The target is the flagellar assembly factor FliW.

Target sequence: MPKFKTVRFGELEYNLEDIVILPDGLVGMPHLRNWLIMDMGDDNAMKWLQSLDRGDFGFPVTHPNFFLEDYGFELKADSRSRIGNTSKENLAVMIITTVHAGGDKVTGNMLAPLVIDAGTRRGLQLTLEGDFSLRQEINYFKFGLAVNGVEVENGANPDFASSTSVGRAEEGLPGRAGAEKAACEPASV

Starting binder sequence: MEVYYADDNIYELFEPIYWRYRPKLKKEEDVDKLKEKVKKSVSEKNKEKLDEFFDIVKKAVKEKN

Backbone model:
């Protein structure tokens, strides 16, 4: 298995088939094209988007439904072609997430979602047209259910670096499409 | 022209919470307790999707017993 040294996780072992290609990188980082989306411990609400081109670059990412219900946007034909997307069921959408200092405020960039085809493993960061927030506050109650396994109204802090993954050996639910499979497990962290 | 809606996929709506609780879901009543917790965060629009997702989860728990 190939290995890559990161600042956050030390040396990662990864499978080549788990690489996500962003042909245009991220906004402001167009040359960082090789990425992993990693599960972090047993908290599945927030994942880590890790560069395989620079070990010091990575971001938390979170499903958009932890920020807003009714989040929707046009995926233009040009963008679909760029990533080889032919079915909505193969599309994974992630929001680059900021955990602010003190850890009691969590926001997401809903203006610039990351869209990935789970089959081709190619993605783009879009810049949407419309009134989307750059700093949409997370739904703390819903997020707390996914992170802590308890009802927390406000102030829930995701500990996205401290958990050990347990119980990930079982298969997914019946009828699951491939979109959630864009993420990989950290093999040696 | 394709429009993506985050709410269209019942797995994207609820699976992250399911995975967090999965080790604790031994019986169908455990699933019902979780569903009632999640229901508090779900708009009226998505309650049918909530029911659909948790019926799948209950079936999965039942098949492992």
């Amino acid at each position: 298995m190939p290995k890559f040294k990161t600042v956050r996780f030390g040396e990662l072992e990864y499978n080549l088939e788990d690489i996500v290609i962003l042909p245009d990188g991220l906004v402001g980082m167009p040359h960082l094209r090789n990425w992993l989306i990693m599960d972090m411990g047993d908290d599945n609400a927030m994942k880590w988007l890790q560069s395989l081109d620079r070990g010091d670059f990575g971001f938390p990412v979170t499903h958009p439904n932890f920020f807003l219900e009714d989040y929707g946007f046009e995926l233009k034909a040009d963008s679909r072609s760029r990533i080889g997307n032919t079915s909505k069921e193969n599309l994974a959408v992630m929001i680059i997430t900021t955990v602010h200092a003190g850890g009691d405020k969590v926001t997401g960039n809903m203006l610039a979602p990351l869209v990935i085809d789970a089959g081709t493993r190619r993605g783009l960061q879009l810049t949407l047209e419309g009134d989307f927030s750059l700093r949409q506050e997370i739904n703390y109650f819903k997020f707390g259910l996914a992170v802590n396994g308890v009802e927390v109204e406000n102030g829930a802090n995701p500990d996205f670096a401290s958990s050990t993954s347990v119980g990930r050996a079982e298969e997914g639910l019946p009828g699951r499409a491939g979109a959630e499979k864009a993420a990989c497990e950290p093999a040696s962290v | 022209m394709e429009v993506y809606y985050a709410d269209d996929n019942i797995y994207e709506l609820f699976e992250p919470i399911y995975w967090r609780y999965r080790p604790k879901l031994k019986k169908e009543e455990d699933v019902d307790k979780l569903k009632e917790k999640v229901k508090k965060s779900v708009s009226e629009k998505n309650k049918e999707k909530l029911d659909e997702f948790f019926d799948i989860v209950k079936k999965a728990v039942k098949e492992k017993n």

Every structure here is predicted, and every binding outcome is computed from those models rather than measured.

What do Tyr4→Gln, Leu13→Tyr and Glu15→Asp do to the starting binder? Together they are predicted to weaken binding. The first strand loses an aromatic ring, while the first helix gains one and has an acidic side chain shortened. Neither design has a reliable placement on FliW, so contacts cannot explain the difference. The starting binder remains the parent, the best design so far and the basis for the next.

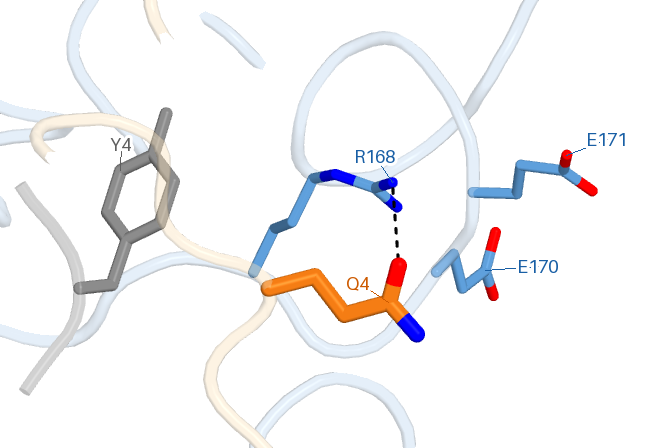
Tyr4→Gln is shown near target Arg168, Glu170 and Glu171, with the old binder overlaid on the new pose, the old side chain gray, the new one orange and target residues blue. Here and below, any dashes link polar atoms that lie close in one sampled model; the discussion ignores those that don't recur across predictions.

How does a design with Trp19→Lys and Ala60→Tyr fare? It is predicted to strengthen binding. The binder now has a defined placement, with Lys19 in its first helix grazing target Asn44 and Tyr60 in its third helix resting against target Pro174. Aromatic rings pair well with proline, and lysine suits a polar edge better than tryptophan does, so either change could contribute. Both carry forward into the new parent.

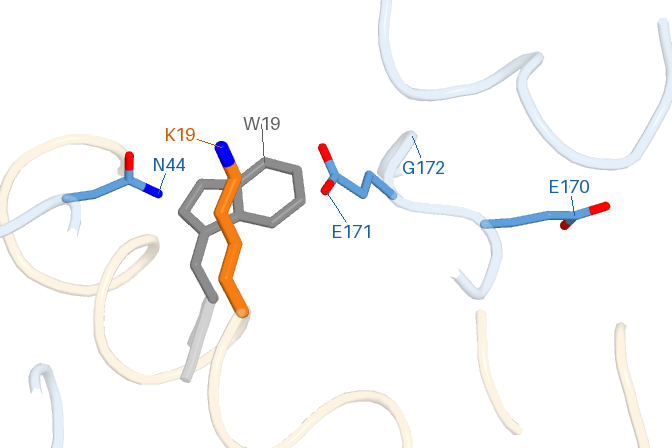
Trp19→Lys is shown with target Asn44, Glu170, Glu171 and Gly172.

What happens with Leu13→Val alone? Predicted binding weakens sharply. In the parent's first helix, Leu13 lies against target Asn65, whereas the valine design cannot be placed reliably. Valine is shorter and less favorable in a helix, which may matter in this parent, though one contact hardly explains so large a loss. The parent stays.

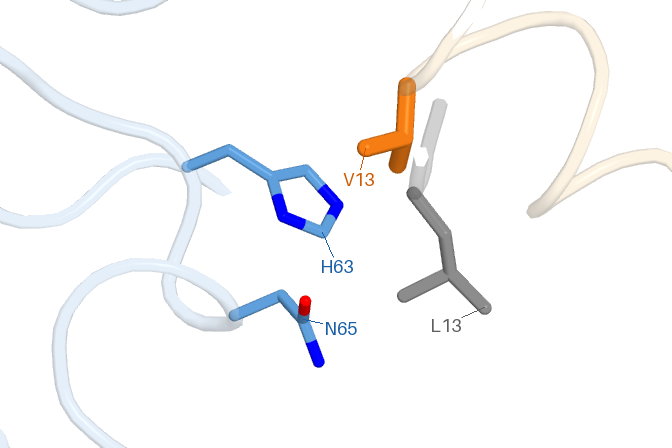
Leu13→Val is overlaid on the parent's pose beside target His63 and Asn65.

Does pairing Pro16→Met with Tyr21→Lys help or hurt? The pair is predicted to weaken binding greatly and is dropped. In the parent's first helix, Pro16 nestles against target Asn44 and Phe66, while Tyr21 meets target Leu145 and Gly149 and hydrogen-bonds to the Gly149 backbone. Two flexible chains may fit these surfaces less well than the rings they replace, and the design finds no dependable position.

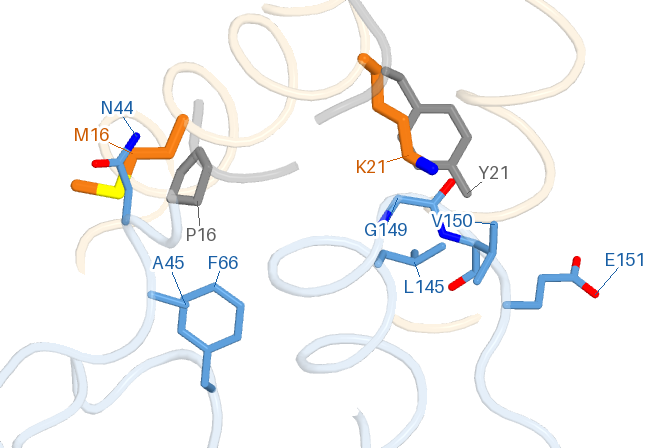
Pro16→Met and Tyr21→Lys are overlaid on the parent's pose near target Asn44, Phe66, Leu145 and Gly149.

What about Pro16→Leu with Ser43→Asn? A large loss of binding is predicted, with the placement uncertain, so neither is kept. Leucine puts more bulk where the binder's proline meets target Asn44 and Phe66. Ser43, in a binder loop, hydrogen-bonds to target Glu69 through both backbone and side chain. Asparagine can also donate hydrogen bonds, but its longer reach may not suit that arrangement.

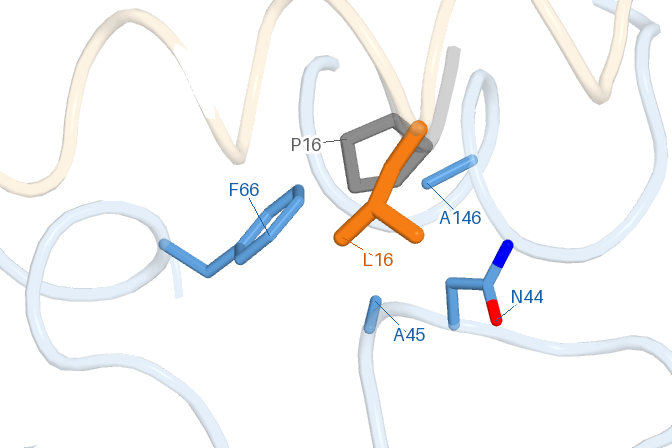
Pro16→Leu is overlaid on the parent's pose among target Asn44, Ala45, Phe66 and Ala146.

How do Glu2→Asp, Lys19→Gln and Arg22→Trp act together? They are predicted to weaken binding severely. Glu2, in the parent's first strand, pairs backbones with target Leu75, lies against target Arg80 and forms a salt bridge with target Lys88. Aspartate keeps the charge but may fall short. In the binder's first helix, Lys19 only brushes target Asn44, and Arg22 skims target residues Arg168 to Glu171, a charged stretch that may not suit tryptophan. The design has no clear placement and is set aside.

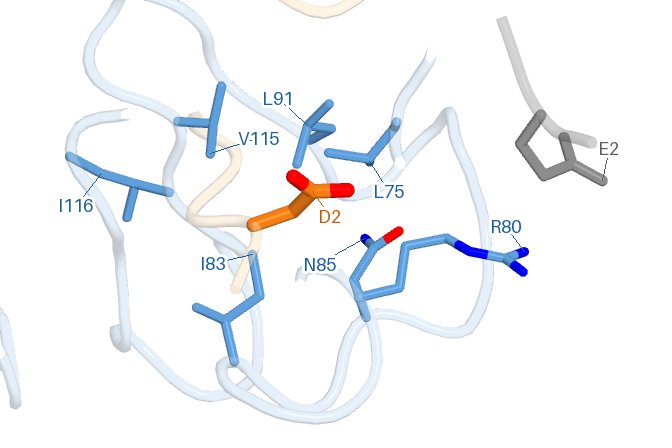
Glu2→Asp is overlaid on the parent's pose near target Leu75, Arg80 and Leu91.

What does Lys19→His do by itself? Modelled binding becomes much weaker, and the parent stands. The binder's lysine makes only glancing contact with target Asn44, which does not explain why the histidine design loses its defined placement. Histidine is shorter and mostly uncharged, so lysine's reach or positive charge may matter more than that contact suggests.

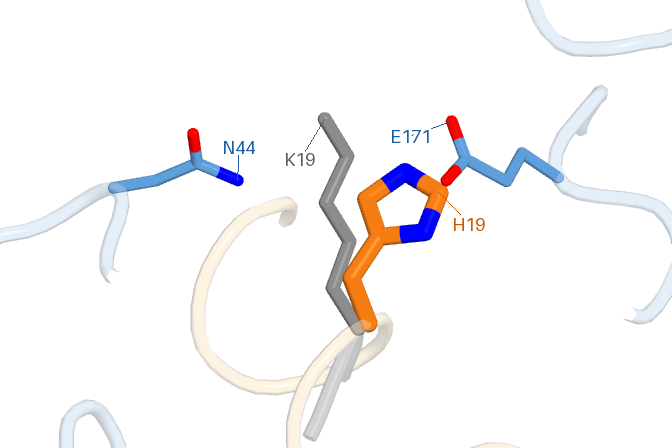
Lys19→His is overlaid on the parent's pose with target Asn44 and Glu171.

Where do Asp7→Asn, Ile17→Asp and Arg20→Asn lead? This combination is predicted to weaken binding greatly. The parent's loop residue Asp7 hydrogen-bonds to target Asn65 and the Asp70 backbone, despite sharing Asp70's charge. In its first helix, Ile17 sits against target Leu145 and Ala146, while Arg20 reaches target Asp42, Ala146 and Val147 and bonds to the Val147 backbone. Putting a charge on a nonpolar patch and shortening the arginine may outweigh any relief of repulsion. No reliable placement emerges, and the changes are discarded.

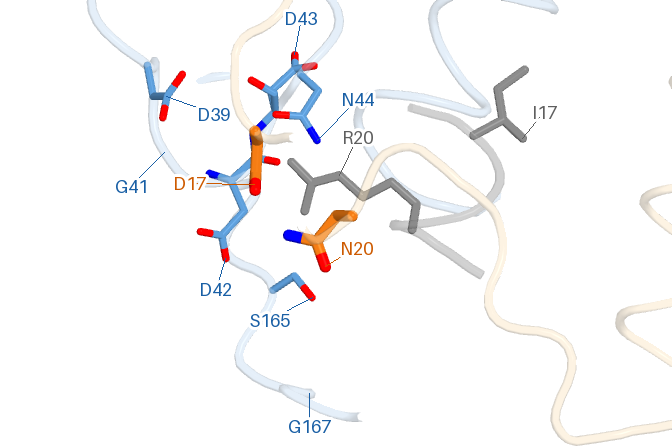
Arg20→Asn and Ile17→Asp are overlaid on the parent's pose near target Asp39, Asp42, Asp43 and Asn44.

What is the effect of Tyr21→Arg with Lys45→Ile? Binding is predicted to be far weaker, so the parent is retained. Lys45, in the binder's third helix, forms a salt bridge with target Asp70 that isoleucine cannot make. Arginine at binder position 21 removes the ring lying against target Leu145 and Gly149. Either loss could account for the design's unsettled placement.

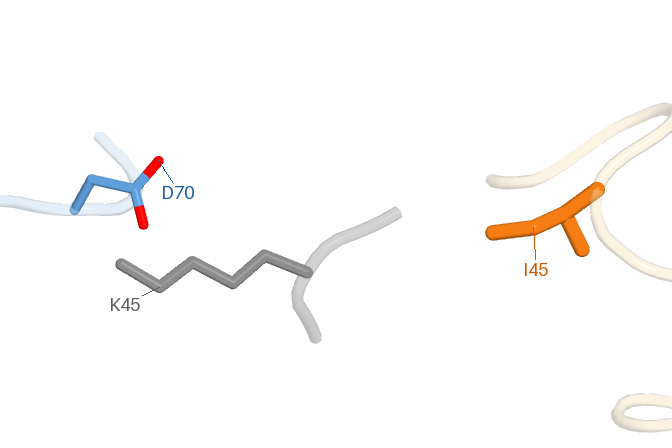
Lys45→Ile is overlaid on the parent's pose beside target Asp70.

How does the binder respond to Asn46→Ser? The change is predicted to weaken binding sharply and is not kept. Asn46, in the parent's third helix, only just reaches target Glu69. Serine is also polar but shorter, and with it the binder's position becomes uncertain. So faint a contact leaves the size of the effect unexplained.

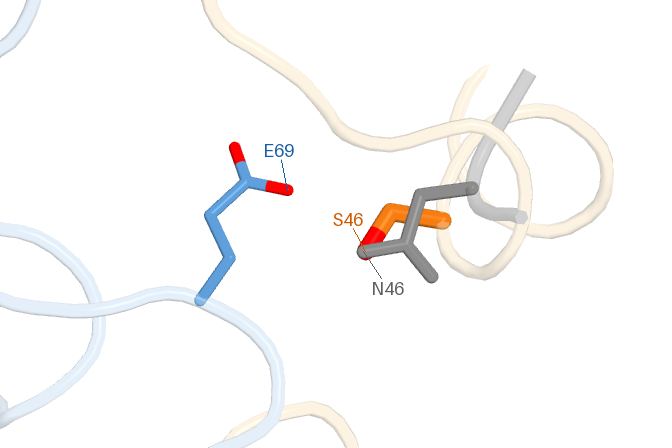
Asn46→Ser is shown beside target Glu69.

What comes of Asp7→Tyr, Pro16→His and Tyr18→Phe? Predicted binding falls steeply, and the parent is unchanged. Tyrosine in the binder's loop probably disturbs the hydrogen bonds to target Asn65 and Asp70, and histidine may crowd target Asn44 and Phe66. Phenylalanine keeps the ring that binder Tyr18 sets against target Leu173, so it looks the mildest change. Without a trustworthy model of this complex or separate designs, the three cannot be disentangled.

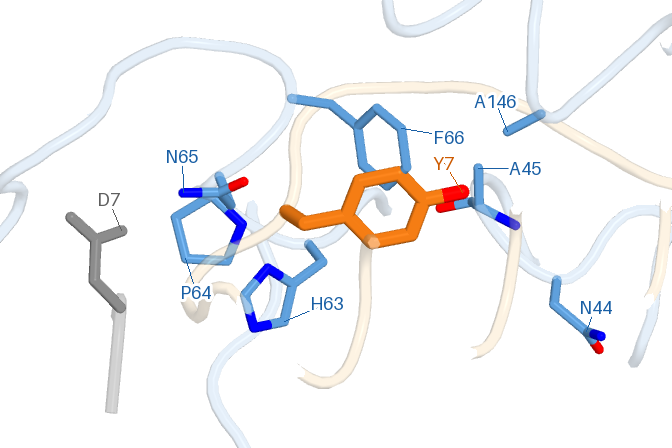
Asp7→Tyr is overlaid on the parent's pose near target His63, Pro64, Asn65 and Phe66.

How does a design with Ala6→Leu, Lys19→Ser and Tyr21→Leu compare? It is expected to bind much more weakly and is dropped. Ala6, in a binder loop, tucks against target Pro64 and Tyr71 and pairs backbones with Tyr71, an approach that may leave little room for leucine. The binder also loses its lysine near target Asn44 and its tyrosine's hydrogen bond to target Gly149. Its placement is unresolved.

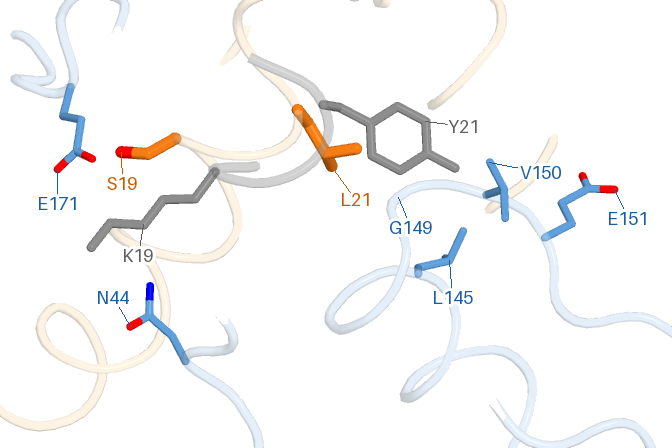
Tyr21→Leu and Lys19→Ser are overlaid on the parent's pose near target Asn44, Leu145, Gly149 and Glu171.

And Ala6→Thr with Ile17→Leu? These are predicted to weaken binding greatly, leaving no dependable placement, and neither carries forward. Threonine adds a branch where the binder's alanine fits against target Pro64 and Tyr71. Leucine stays nonpolar but presents a different shape to target Leu145 and Ala146. At least one of these positions appears sensitive to side-chain shape.

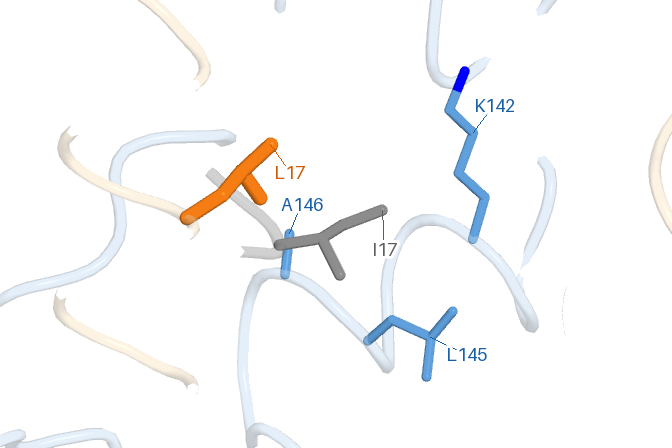
Ile17→Leu is overlaid on the parent's pose beside target Lys142, Leu145 and Ala146.

What does Tyr5→Asn do by itself? It is predicted to strengthen binding greatly. The tyrosine in the binder's first strand merely skims target Tyr71 and Gly72, whereas asparagine sits against target Asp70 and hydrogen-bonds to it. A compact amide seems to suit this acidic spot better than a large, little-used ring. Although binder Tyr60 loses its contact with target Pro174, this design becomes the parent.

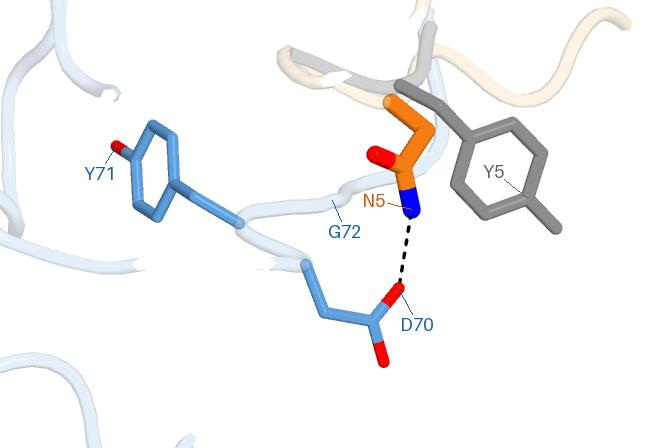
Tyr5→Asn is shown with target Asp70, Tyr71 and Gly72.

What follows from Met1→Ser, Leu13→Val and Lys40→His? Predicted binding strengthens, and all three enter the new parent. At the binder's tip, Met1 simply rests against target Glu74, while Ser1 adds a hydrogen bond to it and also touches target Lys76. Binder Val13 keeps the leucine's contacts with target Asn65 and Phe66 but trades Lys142 for His63. In the binder's second helix, His40 meets target Phe141 more lightly than lysine does.

Elsewhere, binder Asn9 gains a hydrogen bond to target His63, Pro16 shifts from target Phe66 to Ala146, Arg20 shifts from target Ala146 to Asp43, and Ser41 leaves target Phe141. No single change can take the credit. Valine at position 13 is very costly alone in the earlier parent, so its effect appears to depend on the surrounding sequence.

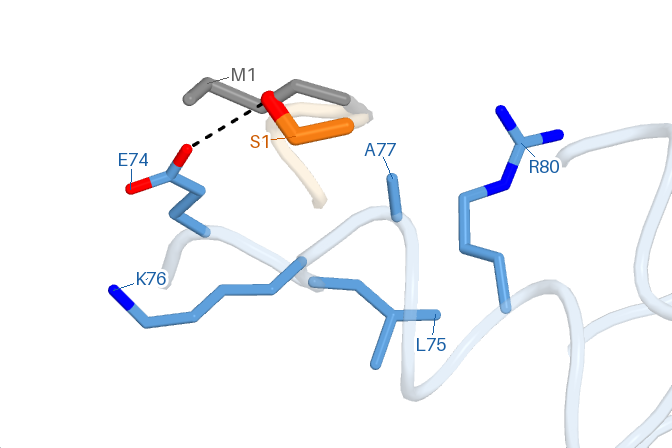
Met1→Ser is shown near target Glu74, Leu75 and Lys76, with the old binder overlaid on the new pose.

How does Asn9→Leu affect this parent? It is predicted to weaken binding severely and is rejected. Leucine's side chain cannot make the hydrogen bond that links this binder loop to target His63, and the design can no longer be positioned with confidence. Losing that bond is a plausible cause, though asparagine may also help shape the loop.

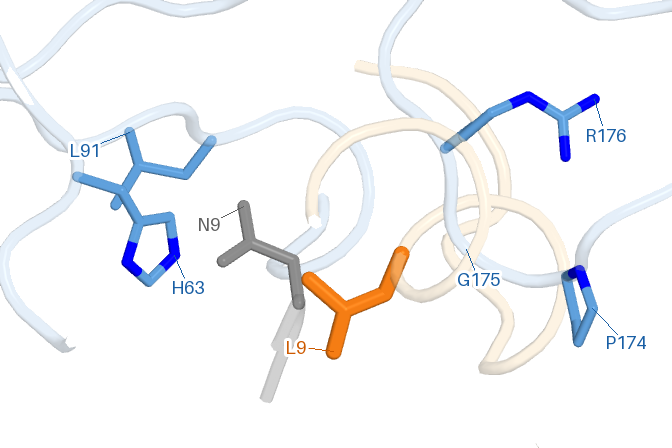
Asn9→Leu is overlaid on the parent's pose near target His63, Pro174 and Arg176.

Do Lys19→Glu and Glu52→Leu help or hurt? Binding is modelled as far weaker, so the parent stays. Binder Lys19 now touches target Asp43 and lies near the positive target Arg168. Glutamate could ease repulsion from the arginine but would put an acid beside the aspartate. Glu52, in the binder's third helix, has no consistent target contact, so any role it has in the lost placement may be indirect.

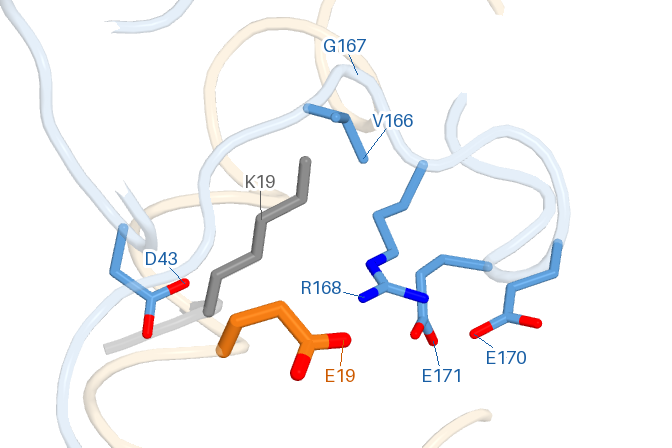
Lys19→Glu is overlaid on the parent's pose among target Asp43, Arg168, Glu170 and Glu171.

What happens with Glu12→Asn? The change is predicted to weaken binding and is not kept. Glutamate in the binder's first helix brushes target His63 and Arg176, while asparagine sits more firmly against His63. Binder Ala6 gains a backbone hydrogen bond to target Asn65, Asp8 a salt bridge with target Lys88, and Val13 a contact with target Lys142. However, binder Asn5 loses both its hydrogen bond and its contact with target Asp70, and Ala6 loses its backbone bond to target His63. These losses may outweigh the gains.

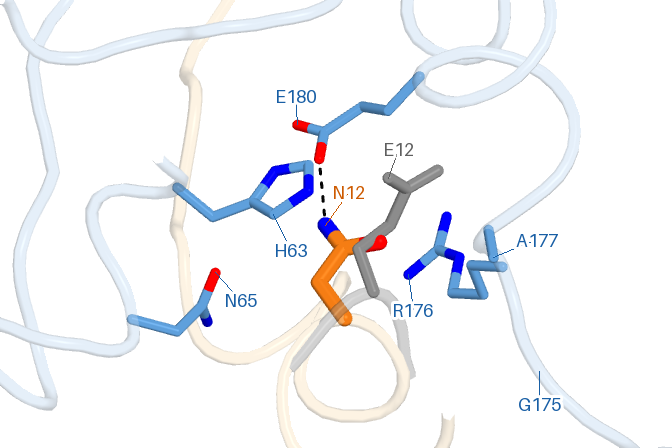
Glu12→Asn is shown with target His63, Asn65 and Arg176.

The best design overall carries Met1→Ser, Tyr5→Asn, Leu13→Val, Trp19→Lys, Lys40→His and Ala60→Tyr. It has a confidently modelled interface and is predicted to bind far more strongly than the starting binder.

Its sequence is: SEVYNADDNIYEVFEPIYKRYRPKLKKEEDVDKLKEKVKHSVSEKNKEKLDEFFDIVKKYVKEKN

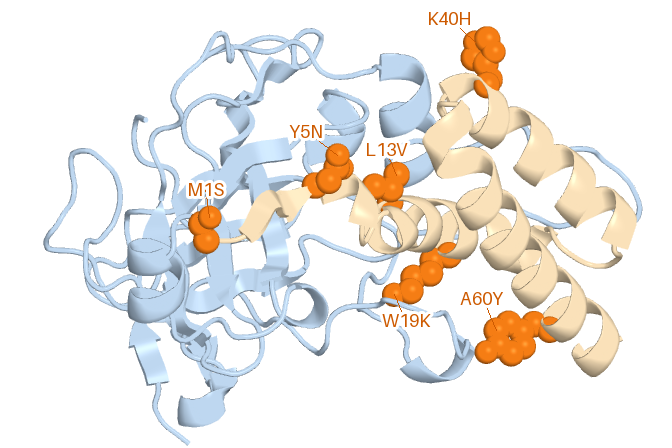
The whole final complex is shown with the target pale blue, the binder pale orange and the side chains that differ from the start as orange spheres.

Against FliW, the predictions favor a binder whose Glu2, Tyr4 and Ala6 pair backbones with target Leu75, Phe73 and Tyr71, with a long acid at position 2 reaching target Arg80 and Lys88 and a small side chain at position 6. They also favor polar partners for target Glu69 and Asp70. Binder Asn5 has the clearest support, joined by Ser43, Lys45 and Asn46. Single changes further support asparagine at binder position 9, beside target His63, and lysine at position 19, beside target Asp43.

Along the binder's first helix, the models favor compact Pro16, nonpolar Ile17 and aromatic Tyr21 over target Leu145 and Ala146, with the long Arg20 bonding to the target backbone, though this evidence comes from grouped changes. The same caution applies to binder Ser1, which bonds to target Glu74, and Tyr60, which bonds to the backbone of target Glu171 and Gly172. The predictions argue against added bulk at binder positions 6 and 16, a charge at 17, nonpolar replacements at 9 and 45, and changes that gain contacts elsewhere while pulling Asn5 away from target Asp70.